# A minibinder against a Kyanoviridae 2OG-Fe(II) oxygenase

The starting design is a helical minibinder of 63 residues that lies across a largely helical surface of a 2OG-Fe(II) oxygenase from Kyanoviridae. Every structure and every effect on binding described here comes from computation, not from experiment.

The target, possibly one domain of the full protein: MTWNTMWYDTQIPEELVSLIERECVPYDEKVDVAQVREGVSFKTRDSQTSWIPATNWVGGFCMSYVLKANRENYQYDIEGIDQDEIQYTVYEKGQYYNWHQDATIESVGEDNKLRKLSFILQLSSPDEYQGGNIEMKTTDDNVYLVPRRRGTLIVFDSRTIHRVTEVTGGIRKTLVGWVTGPRWK

The starting binder: MDDSLAARFFSPESFKRYADFFEEHGIPIDDPDDREARLDALFRLLDDPEALRAFFREYLRSR

Predicted starting complex, target first:
């Protein structure tokens, strides 16, 4: 895995990406309108999601890279995948996810856990869609573009401001997950 | 809370099952009951694309 200013990234071997996609097939039929913490909000997000149990081998596979990034850089106190589920996410023409952070004060729930590290795995090939870029923004408003390649897996701090730009054609598919731990000390 | 990755994904039993695989790929596991030893082996697997592909091919076939 390689550090890139705001994220750790690696390229997953194509054979494994294909195997992961096979696990997603039943969940592609089950996608529904995506929610933010306040429920459905088209001002913030317009996409389609379904949820894969983190007990699926794909959950442990993605978590393994989060653990590696954490040992190599973040060294956060982390415990597991939020809600024990991975989000399978679909963006079609006109769909997007505006600027947001995955970790907010409101994400500290009754179990006193919060999101610390996020991961995204690109499933669609870049020639299968237009737009749909992942962009990350620093506090001084510099914007960085995440690689579009199929099989790109990124790990980043859940407090990172990021977005998915509008998909202007085709279909963008990804896996997304959040790794939680106790409150910051 | 529950011991995260090792309990769900790479248990001591799982690493013991695949001990011969790890040995053949130059990733010996001295103590599969030691969580840090399992993480070290896991990270070596993640850094070896050939071993990684072979592992999941065998793992998924045996399910």
């Amino acid at each position: 895995m390689t550090w890139n200013t705001m994220w750790y990234d690696t390229q997953i071997p194509e054979e494994l990406v294909s195997l992961i996609e096979r696990e997603c097939v039943p969940y592609d039929e089950k996608v529904d309108v995506a929610q933010v913490r306040e429920g459905v909000s088209f001002k913030t997000r317009d996409s389609q999601t379904s949820w894969i149990p983190a007990t699926n081998w794909v959950g442990g596979f993605c978590m393994s890279y989060v653990l590696k990034a954490n040992r190599e850089n973040y060294q956060y106190d982390i415990e597991g995948i939020d809600q024990d589920e991975i989000q399978y996410t679909v963006y079609e023409k006109g769909q997007y996810y505006n600027w947001h952070q995955d970790a907010t004060i409101e994400s500290v729930g009754e179990d006193n856990k919060l999101r610390k590290l996020s991961f995204i795995l690109q499933l669609s090939s870049p020639d299968e869609y237009q737009g749909g870029n992942i962009e990350m923004k620093t506090t001084d408003d510099n914007v960085y573009l995440v690689p579009r390649r199929r099989g790109t897996l990124i790990v980043f701090d859940s407090r990172t401001i990021h977005r998915v730009t509008e998909v202007t054609g085709g279909i963008r598919k990804t896996l997304v997950g959040w790794v939680t731990g106790p409150r910051w000390k | 809370m529950d011991d995260s990755l090792a309990a769900r994904f790479f248990s001591p039993e799982s690493f013991k099952r695949y001990a011969d695989f790890f040995e053949e790929h130059g990733i010996p596991i001295d103590d599969p009951d030691d969580r840090e030893a399992r993480l070290d082996a896991l990270f070596r697997l993640l850094d070896d694309p050939e071993a990684l592909r072979a592992f999941f091919r065998e793992y998924l076939r045996s399910r």

The binder's second helix sets Leu42, Phe43 and Leu46 against the target helix that carries Ser64, Tyr65 and Leu67. Alongside them, binder Glu36 and Asp40 form salt bridges with target Arg71, and binder Asp47 pairs with target Lys68.

The binder's third helix lays Leu52, Phe56, Tyr59 and Leu60 over a hydrophobic patch made by target Pro13, Leu16, Leu19, Trp57 and Phe61, with binder Arg53 and Arg57 beside target Glu15. From a loop near the binder's N terminus, Phe9 reaches target Trp57 and Gly60. Each mutant is compared with the incumbent, the best design up to that point.

## 1. L39F and R57E

Under L39F and R57E, the predicted affinity moves downward. In helix 2, Leu39 only grazes target Leu67 and Arg71, and the larger phenylalanine settles against Leu67. In helix 3, however, Glu57 replaces a salt bridge to target Glu15 with a neighbouring negative charge. That repulsion is the likelier cause of the loss, even though binder Arg53 takes over the bridge. The starting design remains the incumbent.

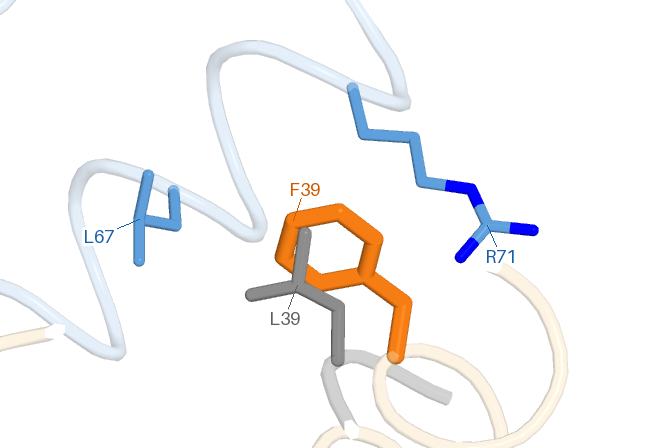
Binder L39F beside target Leu67 and Arg71, with the old side chain in gray, the new one in orange and the target residues in blue. Each close-up shows one of several predicted models, with close polar atoms joined by dashes; the text follows the consensus of the predictions, so the two can differ.

## 2. L42F and L52H

Judged against the incumbent, the L42F and L52H mutant has a far looser predicted hold. Binder Leu42 ordinarily rests on target Ser64, and binder Leu52 on target Pro13, Leu16 and Phe61. The mutant cannot be placed reliably, so it offers no new contacts to read. A ring may be too bulky at 42, or histidine too polar for the patch around 52. Neither mutation is kept.

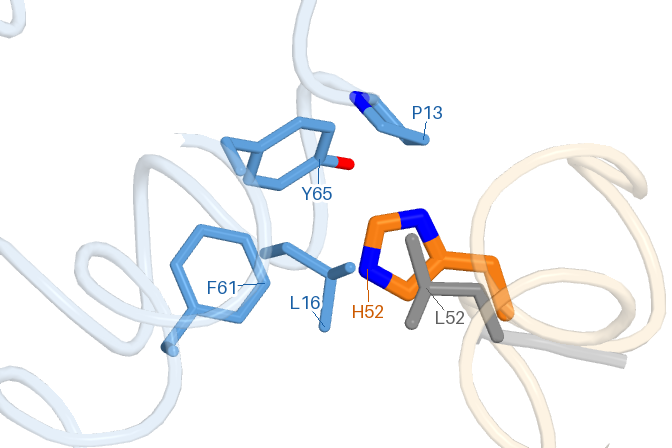
Binder L52H with target Pro13, Leu16, Phe61 and Tyr65.

## 3. F9V and R57K

The takeaway for F9V and R57K is that predicted binding holds about steady. In the binder's loop, Val9 still meets target Gly60 but no longer reaches Trp57. Binder Lys57 makes no lasting contact, and binder Arg53 again picks up the bridge to target Glu15. Losing the original bridge therefore seems tolerable when a neighbour substitutes and no repulsion is added. The incumbent stands.

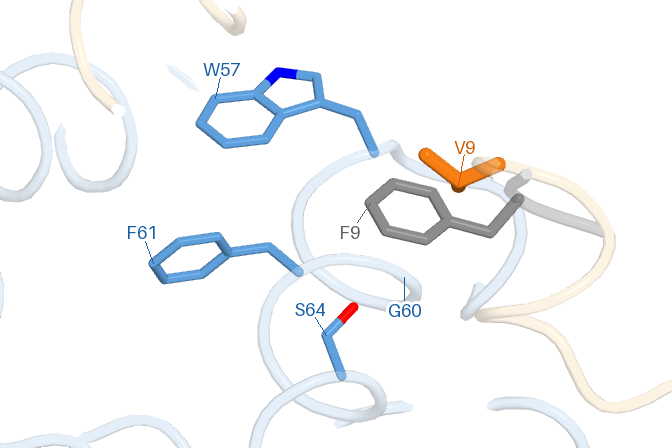
Binder F9V with target Trp57, Gly60, Phe61 and Ser64.

## 4. D47F and F56V

Under D47F and F56V, the computed affinity drops sharply. Binder Phe47 trades the salt bridge to target Lys68 for packing against Met1, Tyr65 and Lys68. Binder Val56 touches target Glu15 and Leu16 but loses the aromatic partners Trp57 and Phe61.

The binder shifts, bringing its Leu46 and Phe55 onto target Phe61 and its Arg53 into a bridge with target Glu15. These gains evidently do not repay the lost ring, the lost bridge or both, and the mutant is discarded.

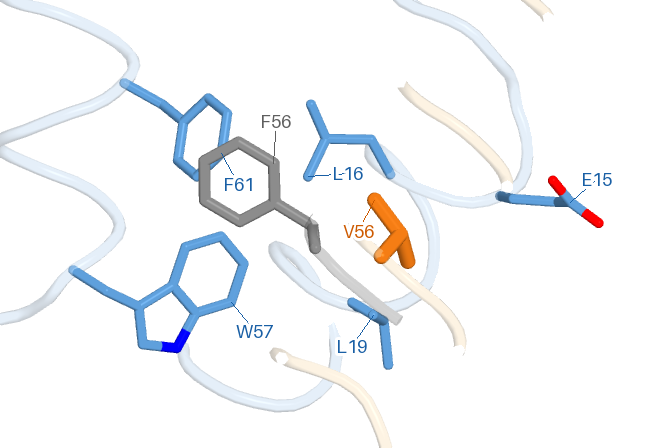
Binder F56V with target Glu15, Leu16, Leu19, Trp57 and Phe61.

## 5. F43Y and L46V

Next to the incumbent, the F43Y and L46V mutant is predicted to hold on far more loosely. In the middle of helix 2, Phe43 lies across target Leu67, Lys68 and Arg71, while Leu46 covers target Ser64 and Tyr65. No trustworthy bound arrangement emerges for the mutant. The added hydroxyl might be costly to bury, and valine is both shorter than leucine and less comfortable in a helix, but these are conjectures. Both mutations are dropped.

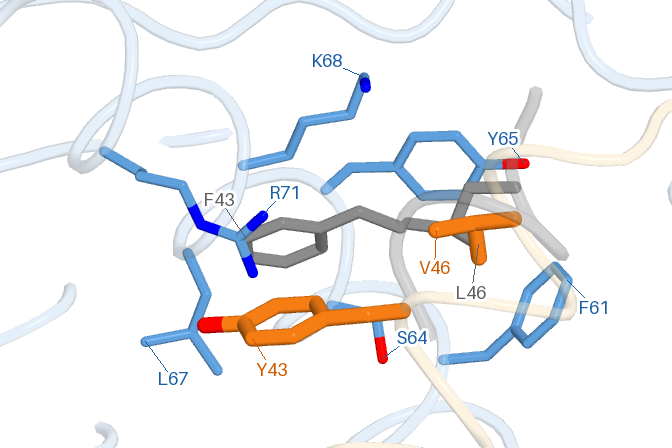
Binder F43Y and L46V with target Phe61, Ser64, Tyr65, Leu67, Lys68 and Arg71.

## 6. L5F and R53V

For L5F and R53V, the upshot is that predicted binding improves. In the binder's loop, Leu5 only brushes target Gly60, whereas Phe5 lies against Gly60, Met63 and Leu67. Glycine leaves room on a helix surface, and a flat ring can fill it while meeting the hydrophobic side chains nearby. Binder Val53 keeps the arginine's contacts with target Pro13 and Glu15. The contacts point to Phe5, although the pair is not separated here. This mutant becomes the incumbent.

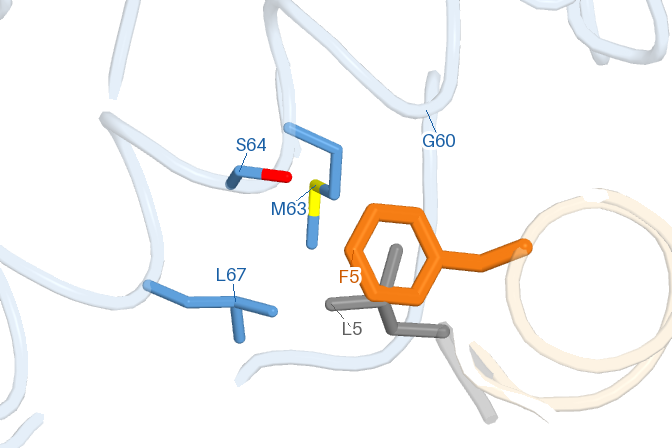
Binder L5F with target Gly60, Met63, Ser64 and Leu67.

## 7. E36Y and F43Q

With E36Y and F43Q, the modelled affinity falls. Binder Tyr36 gives up the salt bridge to target Arg71 for a glancing contact. Binder Gln43 stays against target Lys68 and Arg71, even hydrogen bonding to the arginine, but leaves Leu67. The new hydrogen bond apparently cannot make up for a charge pair and a hydrophobic side chain together. The incumbent is unchanged.

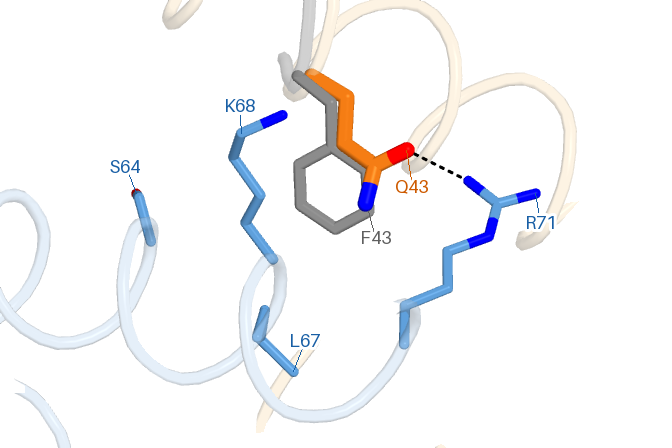
Binder F43Q with target Ser64, Leu67, Lys68 and Arg71.

## 8. V53R and L60R

Compared with the incumbent, the V53R and L60R mutant has a looser predicted grip. The restored Arg53 meets target Pro13 and Glu15, as valine does. Binder Arg60 keeps the leucine's contact with target Leu19, but loses Trp57 and brings positive charge close to target Arg22.

Elsewhere, binder Leu52 gains target Pro13, while binder Tyr59 leaves target Trp57 and the incumbent's bridge from Arg63 to target Glu23 breaks. The disruption clusters around position 60, making L60R the stronger suspect. Neither change is carried forward.

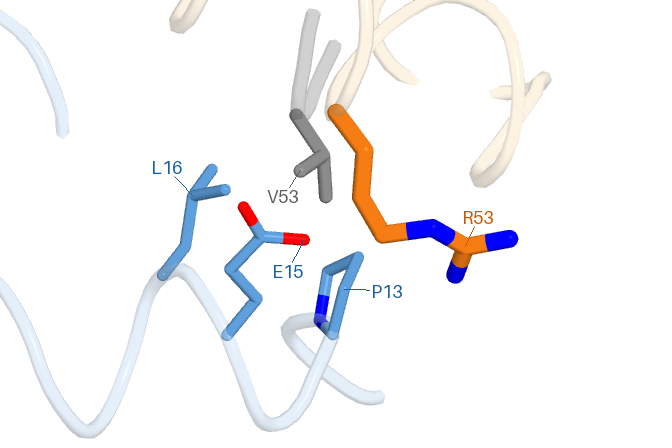
Binder V53R with target Pro13, Glu15 and Leu16.

## 9. D40Q and F43I

The verdict on D40Q and F43I is that computed binding stays about level. Binder Gln40 loses the bridge to target Arg71 and only skims it. Binder Ile43 keeps target Lys68 and Arg71 but not Leu67. Binder Leu39 now leans on target Arg71, and binder Asp47 ends up near the like charge of target Glu72.

Since Ile43 and Gln43 both let go of Leu67, that loss alone is unlikely to explain mutant 7. Polarity at 43 or the missing Glu36 fits better. The incumbent stays.

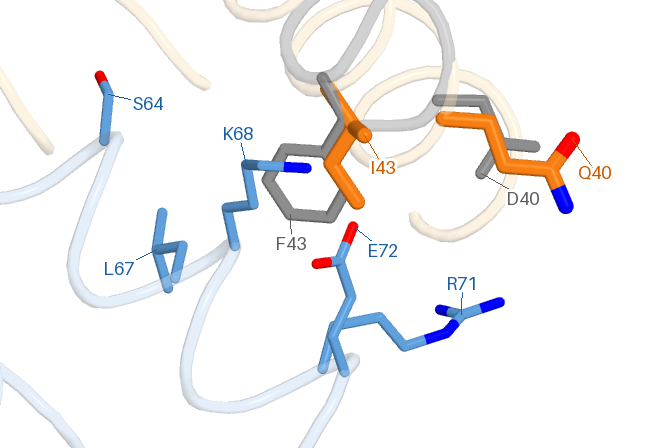
Binder F43I and D40Q with target Ser64, Leu67, Lys68, Arg71 and Glu72.

## 10. D47E and F56M

Under D47E and F56M, the expected affinity hardly moves. Binder Glu47 preserves the bridge to target Lys68 and lies along its side chain, though it approaches target Glu72. Binder Met56 reaches target Leu16, Trp57 and Phe61 just as the ring does, while binder Tyr59 and Leu60 slip off target Trp57 and Leu19, respectively. Set beside mutant 4, this suggests that substitutions are tolerated when they preserve charge at 47 and hydrophobic reach at 56. Neither is adopted.

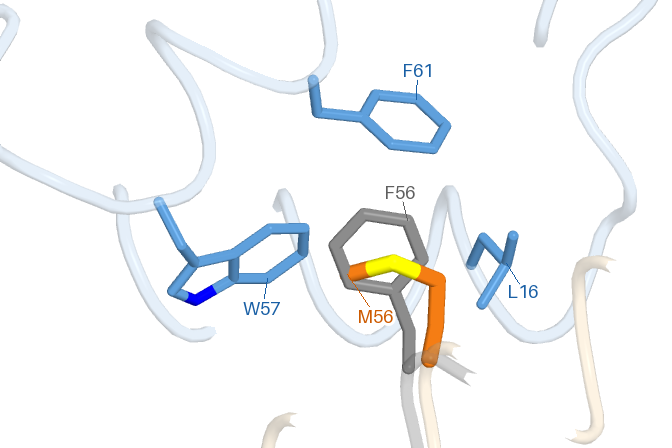
Binder F56M with target Leu16, Trp57 and Phe61.

## 11. F5L and L60E

Judged against the incumbent, the F5L and L60E mutant's modelled hold is looser. Binder Leu5 retains target Met63 but gives up Gly60 and Leu67. Binder Glu60 still touches target Leu19 and exchanges packing on Trp57 for a hydrogen bond, but its carboxylate sits near target Glu23. Binder Leu46 also loses a contact with target Lys68. Either mutation could be responsible, and both are set aside.

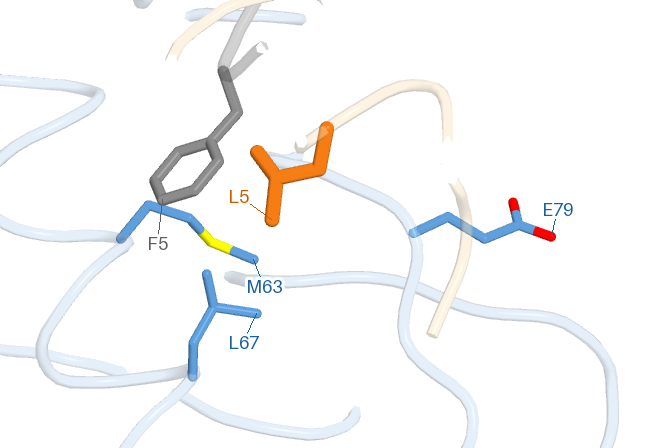
Binder F5L with target Met63, Leu67 and Glu79, the old binder superposed on the new pose.

## 12. D2R and S4P

The takeaway for D2R and S4P is better predicted binding. Neither aspartate nor arginine at binder position 2 makes a persistent contact. Binder Ser4 rests against target Thr55, whereas Pro4 meets target Glu79. Binder Phe9 adds target Phe61, and binder Tyr59 comes off target Trp57.

Proline restricts the backbone and may settle the loop in a useful shape, while Arg2 could act through longer-range electrostatics. The contacts do not decide between them. This mutant becomes the incumbent.

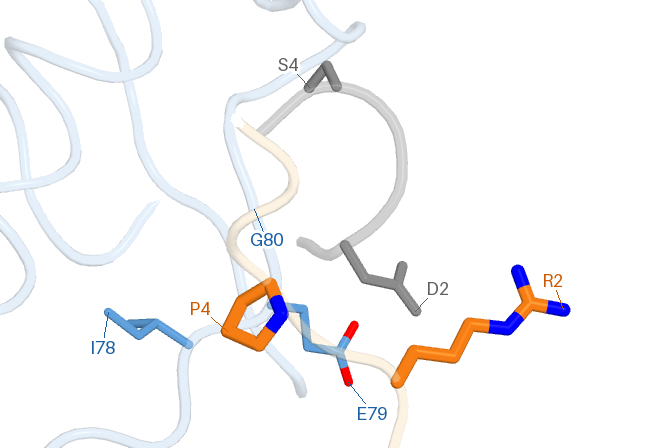
Binder S4P and D2R with target Ile78, Glu79 and Gly80, the old binder superposed on the new pose.

## 13. F5L and L60A

Under F5L and L60A, the predicted affinity declines. In the incumbent, Phe5 spans target Gly60, Met63, Ser64 and Leu67, of which leucine keeps only Leu67. Binder Ala60 touches target Trp57 but falls short of Leu19. No charge is introduced, so reduced hydrophobic packing is the natural reading, though the cost cannot be divided between the sites. The incumbent is retained.

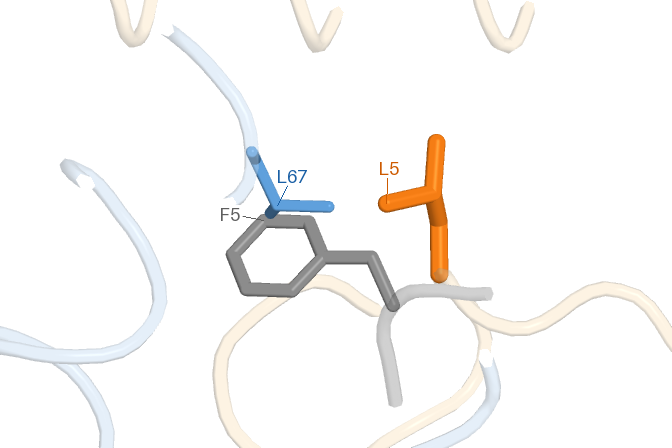
Binder F5L with target Leu67, the old binder superposed on the new pose.

## 14. D40S and R63K

Against the incumbent, the D40S and R63K mutant's computed hold is neither clearly firmer nor looser. The bridges from binder Asp40 to target Arg71 and from binder Arg63 to target Glu23 both disappear, and neither replacement finds a stable partner. These pairs seem to contribute little, as is common where water competes for the charges. The result agrees with the tolerance of D40Q, and the incumbent stays.

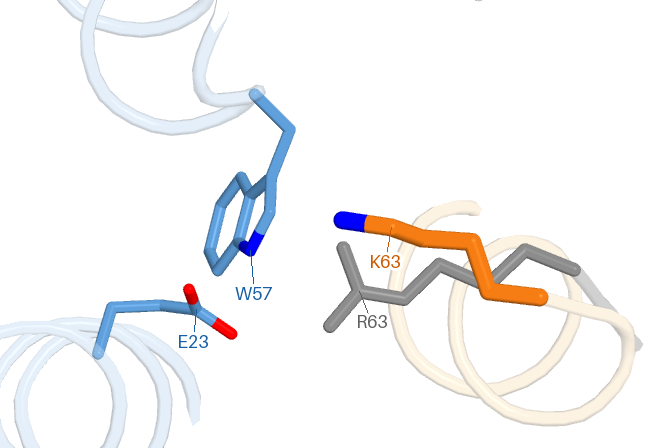
Binder R63K with target Glu23 and Trp57.

## 15. L42V and R57N

For L42V and R57N, the upshot is that predicted binding deteriorates. The shorter Val42 scarcely reaches target Ser64, and binder Asn57 reduces the salt bridge with target Glu15 to a hydrogen bond. Unlike in mutant 3, binder position 53 is now valine and cannot supply a substitute bridge. Binder Tyr59 regains target Trp57, but binder Phe5 loses target Gly60 and Met63. Poorer packing and the missing charge may both matter, and neither mutation is kept.

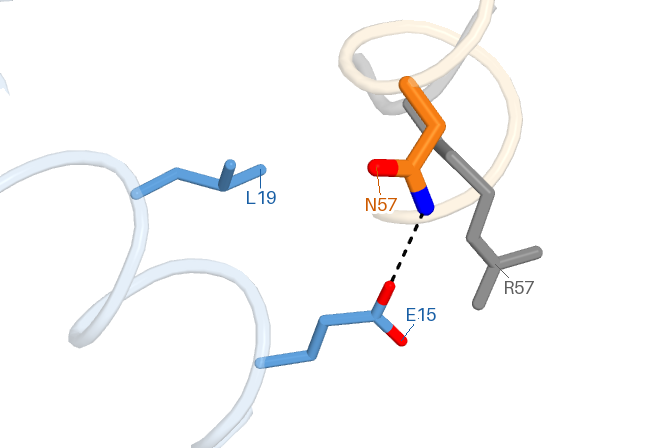
Binder R57N with target Glu15 and Leu19.

## What this target wants from a binder

The best design is mutant 12, which carries D2R, S4P, L5F and R53V. It is predicted to bind far better than the starting design, and its interface is modelled with confidence.

Its sequence: MRDPFAARFFSPESFKRYADFFEEHGIPIDDPDDREARLDALFRLLDDPEALVAFFREYLRSR

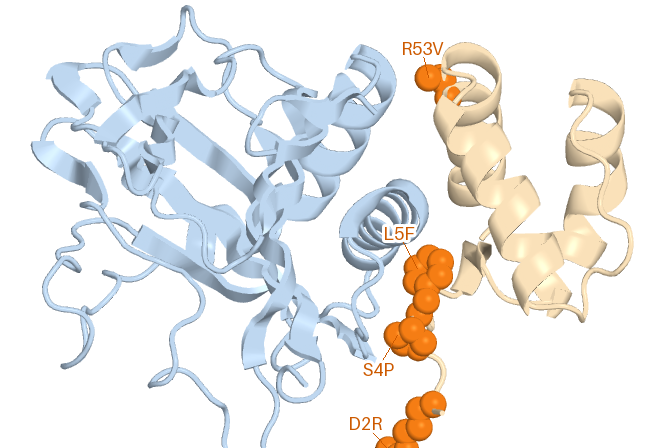
The whole final complex, with the target in pale blue, the binder in pale orange and the side chains that differ from the start as orange spheres.

The predictions favor broad hydrophobic coverage of the target's helices. In the binder's loop, that means an aromatic ring at 5 over target Gly60, Met63 and Leu67, accompanied by Arg2 and Pro4, while the ring at 9 appears replaceable. Helix 2 does best with leucines at 42 and 46 and a nonpolar residue, phenylalanine or isoleucine, at 43. Helix 3 covers target Leu16, Leu19, Trp57 and Phe61 with leucines at 52 and 60 and phenylalanine or methionine at 56, and valine suffices at 53.

Among the charges, the predictions support keeping binder acids at 36 and 47, facing target Arg71 and Lys68, and an arginine within reach of target Glu15. The bridges from binder positions 40 and 63 look dispensable.

The designs predicted to bind less well shorten binder 42, 46 or 56 to valine, return 5 to leucine, put polar groups at 43 or 52, place an acid at 57, or replace Leu60 with alanine or a charge of either sign. Because the mutations come in pairs, each preference at a single position remains an inference.